Mutating a minibinder against a DUF721 protein

The starting design is a 67-residue minibinder that lays two helices against its target, a DUF721 domain-containing protein from Candidatus Vogelbacteria bacterium.

Target: MEKISSFLERFKNLGIPDEKTRYLVADAIWTAVQEKIDVKNISLKNHVVYIKCDSSTKGEIFIKKKKILEIIQTKEGEGSVVIDIR

Starting design: PSKLEVILRIIMLKSAIRLNKRILREVEARKAKGDDPEYDDQIEVLENRIRNIERKLREAERMLKLF

Predicted starting complex, target first:
Amino acid sequence: MEKISSFLERFKNLGIPDEKTRYLVADAIWTAVQEKIDVKNISLKNHVVYIKCDSSTKGEIFIKKKKILEIIQTKEGEGSVVIDIR
Amino acid sequence: PSKLEVILRIIMLKSAIRLNKRILREVEARKAKGDDPEYDDQIEVLENRIRNIERKLREAERMLKLF
Repeated sequence: MEKISSFLERFKNLGIPDEKTRYLVADAIWTAVQEKIDVKNISLKNHVVYIKCDSSTKGEIFIKKKKILEIIQTKEGEGSVVIDIR
Repeated sequence: PSKLEVILRIIMLKSAIRLNKRILREVEARKAKGDDPEYDDQIEVLENRIRNIERKLREAERMLKLF
């Protein structure tokens, strides 16, 4: 049974920790383009996700960017702050 | 859902709107300083997200009136 104080703490911090976001991004890329990206190659700056990968994989991510963003937003909900993938 | 849960959801949705509007202003400021086509895409994502959250807020506010 969830306490009111625990519920309020989720509202106070709508941002999601960078580490959790990197794992969610890796999972979303796997779901969308079937490429495994190590989380060490995923970084965040100014709400933009940056992916280090080869140019073929980068092209696939670019083509499916909207799908990848939708998957991330679905998993993070209203607390999502990712606005782009590069 | 209970009345309290609906009230807390409204508070969360309002906070999410404020956060996304602040991020939108930050992206708009970056665009004003250096035009880059990616900023237009980022603005569109933010505007769509804000619209979706505002719709959910109106739904929650209507639900609260039923208590």

On the binder's first helix, L8 and M12 meet a hydrophobic target patch that includes F7, F11 and L14. On the second, Q42, V45 and L46 gather around target I83. Binder R9 and K56 both form salt bridges with target E78.

All structures and outcomes here come from computed predictions of the interface, not from measurements. Each mutant is made from, and compared with, the best design so far, called the template.

1. Binder I23 rests against target H47, and binder E38 forms a salt bridge with target R86. Would I23->Y with E38->Q help or hurt the interaction? Result: Hurt, and badly, in the prediction. The mutant cannot be placed reliably on the target. Tyrosine may crowd the interface and glutamine gives up a charge pair, but their effects cannot be separated.

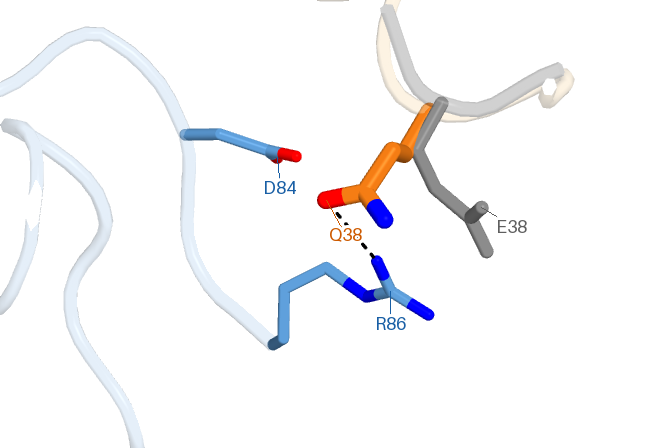
E38->Q near target D84 and R86, with the old side chain gray, the new one orange and target residues blue. Only one of the repeated predictions is pictured each time, with dashes for its possible hydrogen bonds; the text goes by what most predictions agree on, which may be fewer bonds.

2. On the first helix, M12 touches target F11, L14 and E78, while I23 meets target H47. How does binding shift, if at all, with M12->T and I23->F? Result: Predicted binding shifts downward. No dependable bound arrangement emerges. Short, polar threonine may cover the hydrophobic patch poorly, or phenylalanine may be too bulky at position 23.

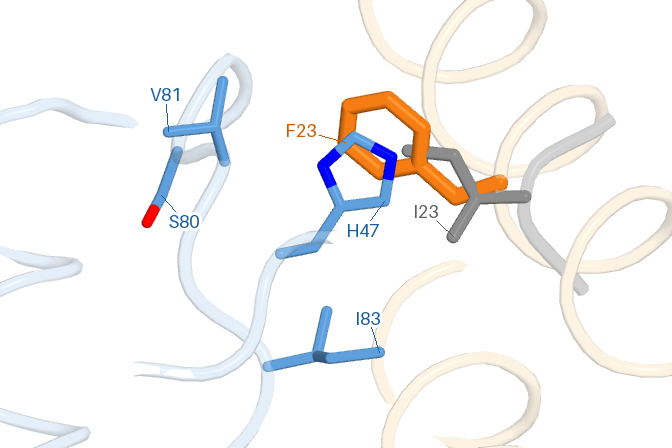
I23->F with target H47, S80, V81 and I83.

3. What is the call on M12->F alone, replacing the methionine that lies against target F11, L14 and E78: keep, cut or indifferent? Result: Keep; predicted binding improves, and this mutant becomes the template. Phenylalanine retains those neighbors and also reaches target F7 and R10. Its broad ring probably covers this partly aromatic surface more fully than a slender methionine does.

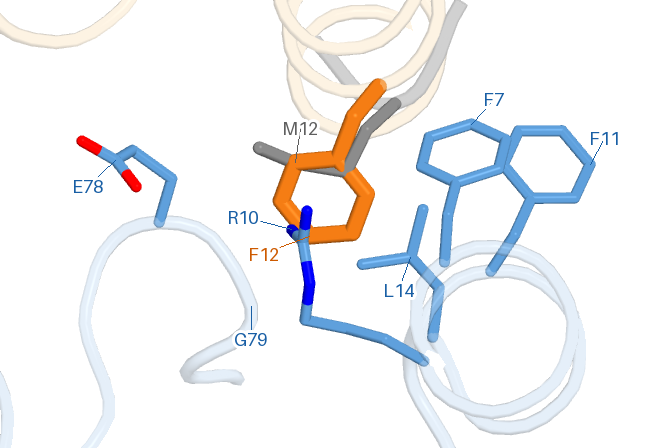
M12->F among target F7, R10, F11, L14 and E78.

4. Binder F12 now spans that patch, while R30, farther along the first helix, only grazes target N46. Would F12->L with R30->I make a stronger or a weaker candidate? Result: Much weaker, the prediction suggests. The binder's position becomes uncertain. Losing the ring's reach is a plausible cause, though isoleucine at position 30 could also contribute.

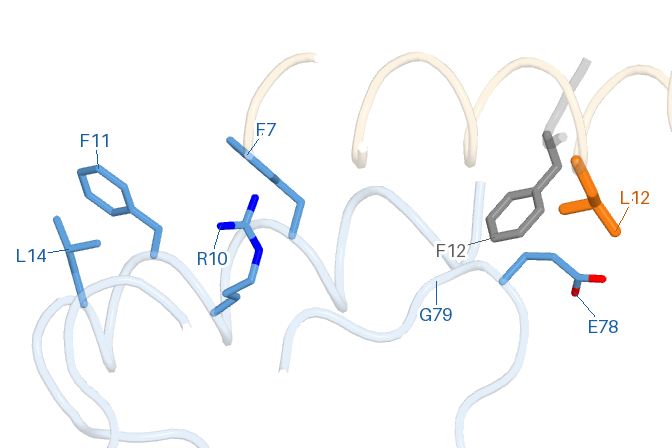
F12->L among target F7, R10, F11, L14 and E78.

5. V27, on the first helix, makes only glancing contact with target I83. Would V27->M help or hurt? Result: It is predicted to hurt greatly. With no trustworthy placement of the mutant, there are no new contacts to examine. One possibility is that this spot has room for compact valine but not for a longer side chain.

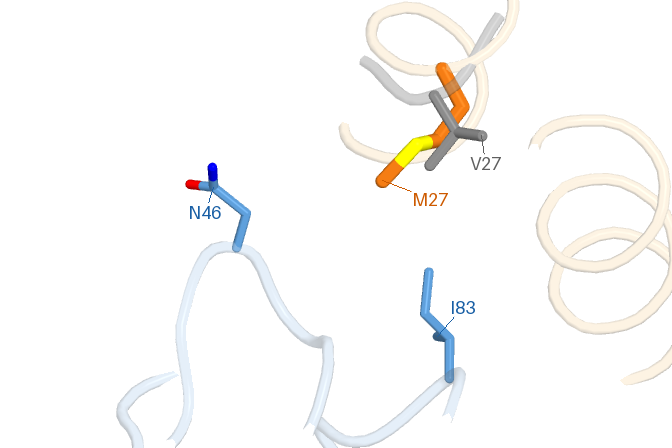
V27->M near target N46 and I83.

6. V45, on the second helix, sits against target I83. Does binding shift with V45->F, and which way? Result: Computed binding shifts upward, and F45 joins F12 in the template. The ring keeps target I83 and extends to L69. Elsewhere, binder I23 gains contact with target I83, and binder R49 gains a hydrogen bond to target Q73 and packing against S80. Filling hydrophobic space here seems to settle the neighboring interface too.

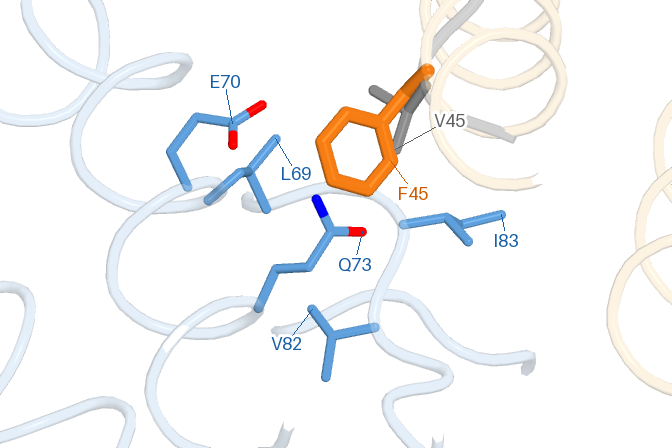
V45->F with target L69, Q73 and I83.

7. E38, on the second helix, pairs with the positive charge of target R86. Is the charge reversal E38->R one to keep, cut or regard with indifference? Result: Indifferent; predicted binding is about flat, and the template stands. Arginine still lies against R86, despite their like charges. The salt bridge apparently contributes little, perhaps because water screens the charges.

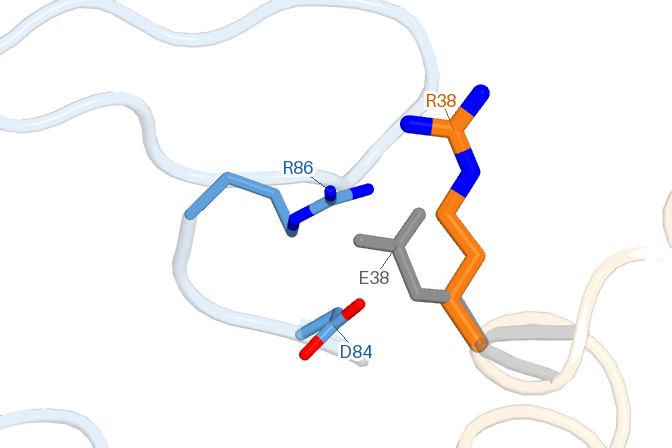
E38->R beside target D84 and R86.

8. S15, on the first helix, brushes target F11 and L14. Would S15->N make a stronger or a weaker candidate? Result: Neither; it is modelled as roughly equivalent and is not carried forward. Asparagine leans on target F11, but a polar amide probably gains little from a hydrophobic neighbor.

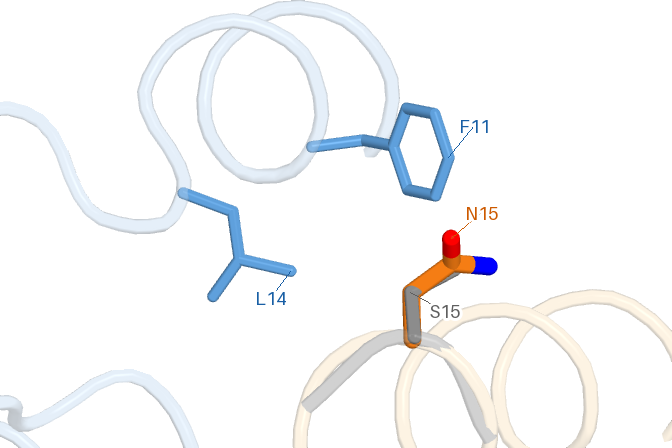
S15->N beside target F11 and L14.

9. L19 on the first helix contacts target L14 and V81, and I53 on the second contacts target E78. Would L19->M with I53->R help or hurt? Result: Hurt, by a large predicted margin. Methionine adds target G79, and arginine hydrogen-bonds to the target backbone at G77 and E78, but binder K56 loses its packing against E78. Arginine may crowd this loop, or flexible methionine may fit less snugly. Added contacts do not guarantee a better design.

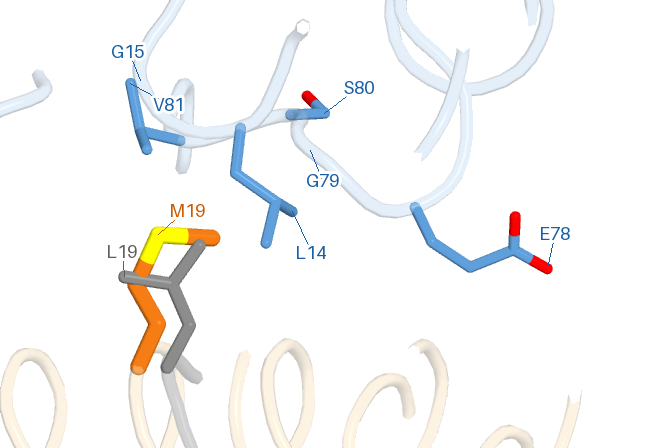
L19->M with target L14, G79 and V81.

10. E44, on the second helix, has no consistent contact with the target. How does binding shift, if at all, with E44->D? Result: It shows no real predicted shift, so E44 stays. Aspartate finds no lasting partner either, and shortening the side chain while keeping its charge presumably leaves the interface undisturbed.

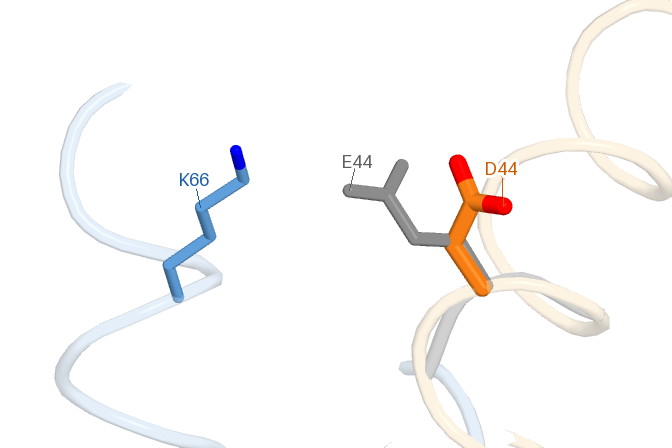
E44->D with target K66.

11. Binder D36 lies in a loop without a regular target partner, while E38 forms its salt bridge with target R86. What is the call on D36->E together with E38->R? Result: Keep; predicted binding improves, and both enter the template. E36 makes no lasting target contact, and R38 lies against the like-charged R86. Since E38->R alone is neutral on the same template, the gain seems to need D36->E, by itself or in combination. The contacts do not explain why.

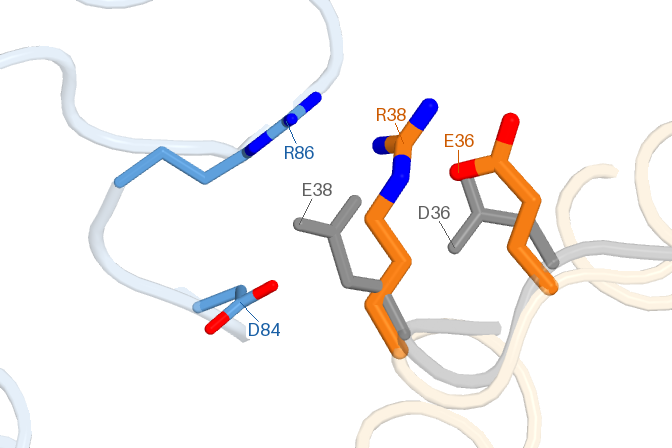
D36->E and E38->R with target D84 and R86.

12. On the second helix, R38 touches target R86, while Q42 lies against target I83 and D84 and hydrogen-bonds to the latter. Would R38->H with Q42->F be a stronger or a weaker candidate? Result: Far weaker, as computed. The mutant has no convincing docked position. Phenylalanine cannot replace the hydrogen bond and would put a nonpolar ring beside an acid, a likely cost, although histidine may share the blame.

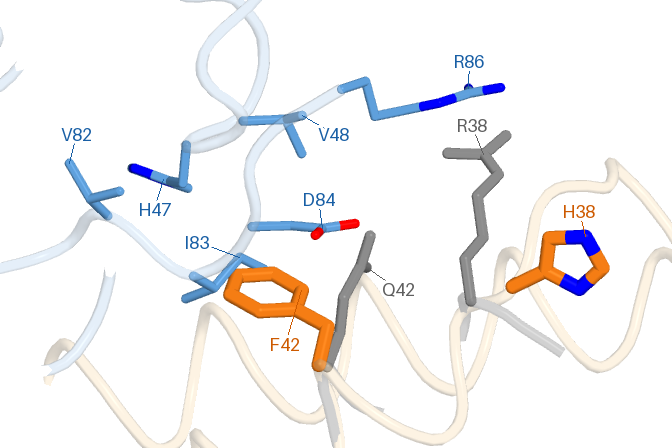
R38->H and Q42->F, laid onto the earlier design's pose, near target I83, D84 and R86.

13. R30, on the first helix, rests against N46 in a target loop. Would R30->H help or hurt? Result: Neither, really, in the prediction, and the template keeps R30. Histidine has no persistent target contact, which suggests that touching N46 matters little.

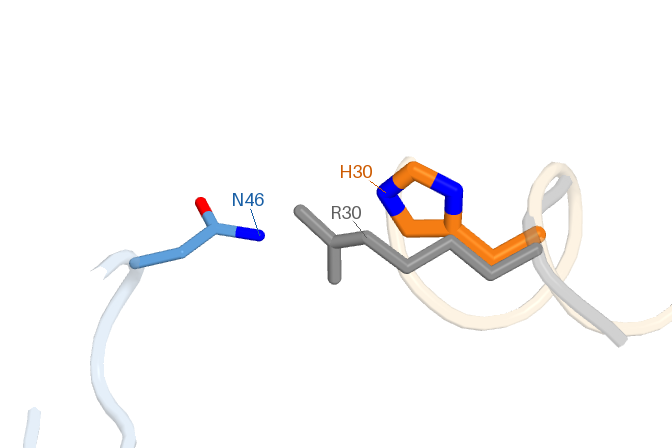
R30->H near target N46.

14. Binder F12 covers target F7, R10, F11, L14 and E78. Binder R49 touches target V81 and hydrogen-bonds to Q73 and the backbone of S80 and V82. How does binding shift with F12->H and R49->T? Result: Predicted binding shifts sharply downward. H12 hydrogen-bonds to target E78 and T49 to target Q73, but the packing and backbone bonds at these positions disappear. Binder L8, I11 and L19 also lose contact with target F7, F11 and L14, respectively. Together, the smaller polar side chains probably loosen both helices' hold.

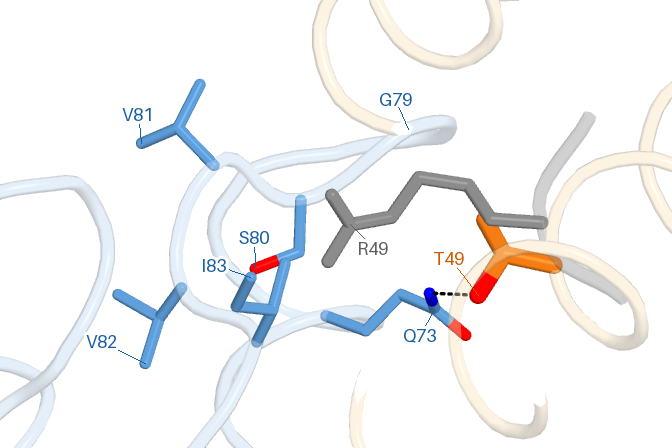
R49->T with target Q73, S80, V81 and V82.

15. L13, on the first helix, lies against target E78. Keep, cut or indifferent on L13->W? Result: Cut; modelled binding worsens. Tryptophan still touches E78, but binder R9 loses its salt bridge to that residue. The large ring may disturb the geometry that the charge pair needs.

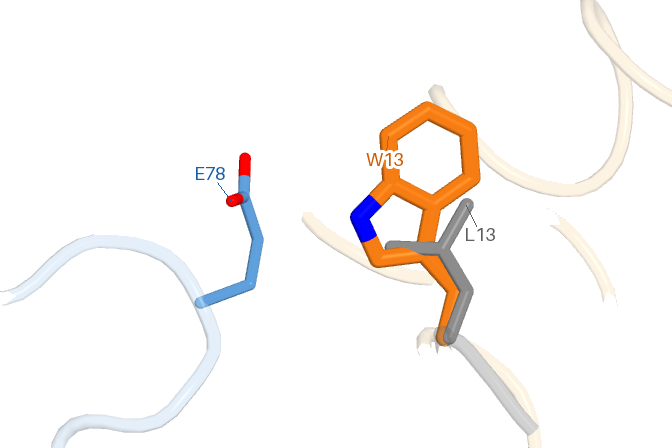
L13->W beside target E78.

16. L8, on the first helix, contacts target F7. Would L8->D make a stronger or a weaker candidate? Result: Neither; predicted binding is about equal, and L8 stays. Aspartate still touches F7 and forms a salt bridge with target R10, while binder F12 loses contact with target F11. The gain and the loss may cancel.

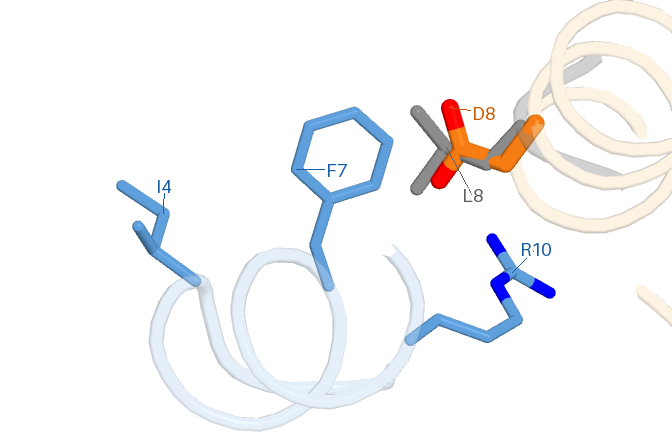
L8->D with target I4, F7 and R10.

The best design overall is mutant 11, which carries M12->F, D36->E, E38->R and V45->F. It is predicted to bind far better than the starting design, with a confidently modelled interface.

Final design: PSKLEVILRIIFLKSAIRLNKRILREVEARKAKGDEPRYDDQIEFLENRIRNIERKLREAERMLKLF

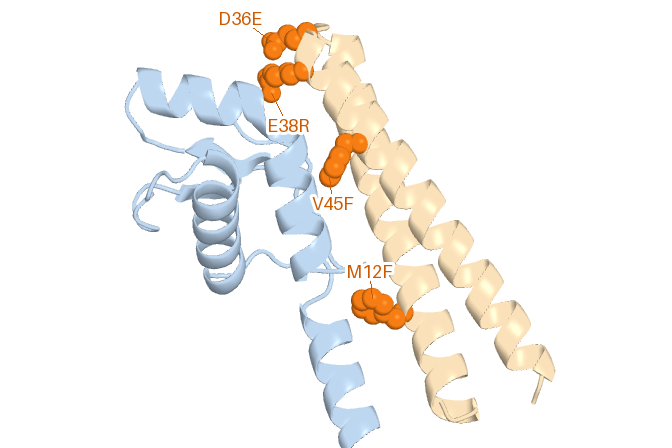
The whole final complex, with the target pale blue, the binder pale orange and side chains that differ from the start as orange spheres.

What does this target want from a binder? The predictions favor phenylalanine on two hydrophobic surfaces: binder F12 against target F7, F11 and L14, and binder F45 against target L69 and I83. Each is supported by a single mutation. Aliphatic binder residues L19, I23 and L46 complete the packing around target V81 and I83.

Around these, the favored design has a long arginine at position 49 bonding to target Q73 and the loop backbone, a glutamine at 42 bonding to target D84, and positive side chains at 9 and 56 pairing with target E78. Their importance is inferred from contacts and from mutants that also change other things. Binder positions 8, 15, 30, 38 and 44 tolerate the single mutations tried, and E36 with R38 is favored for reasons that remain unclear.

The predictions argue against extra bulk in the form of tryptophan at binder position 13 or methionine at 27. Less certainly, because the mutations come in pairs, they also disfavor aromatic rings at 23 or 42, smaller side chains at 12 or 49, and methionine at 19 combined with arginine at 53.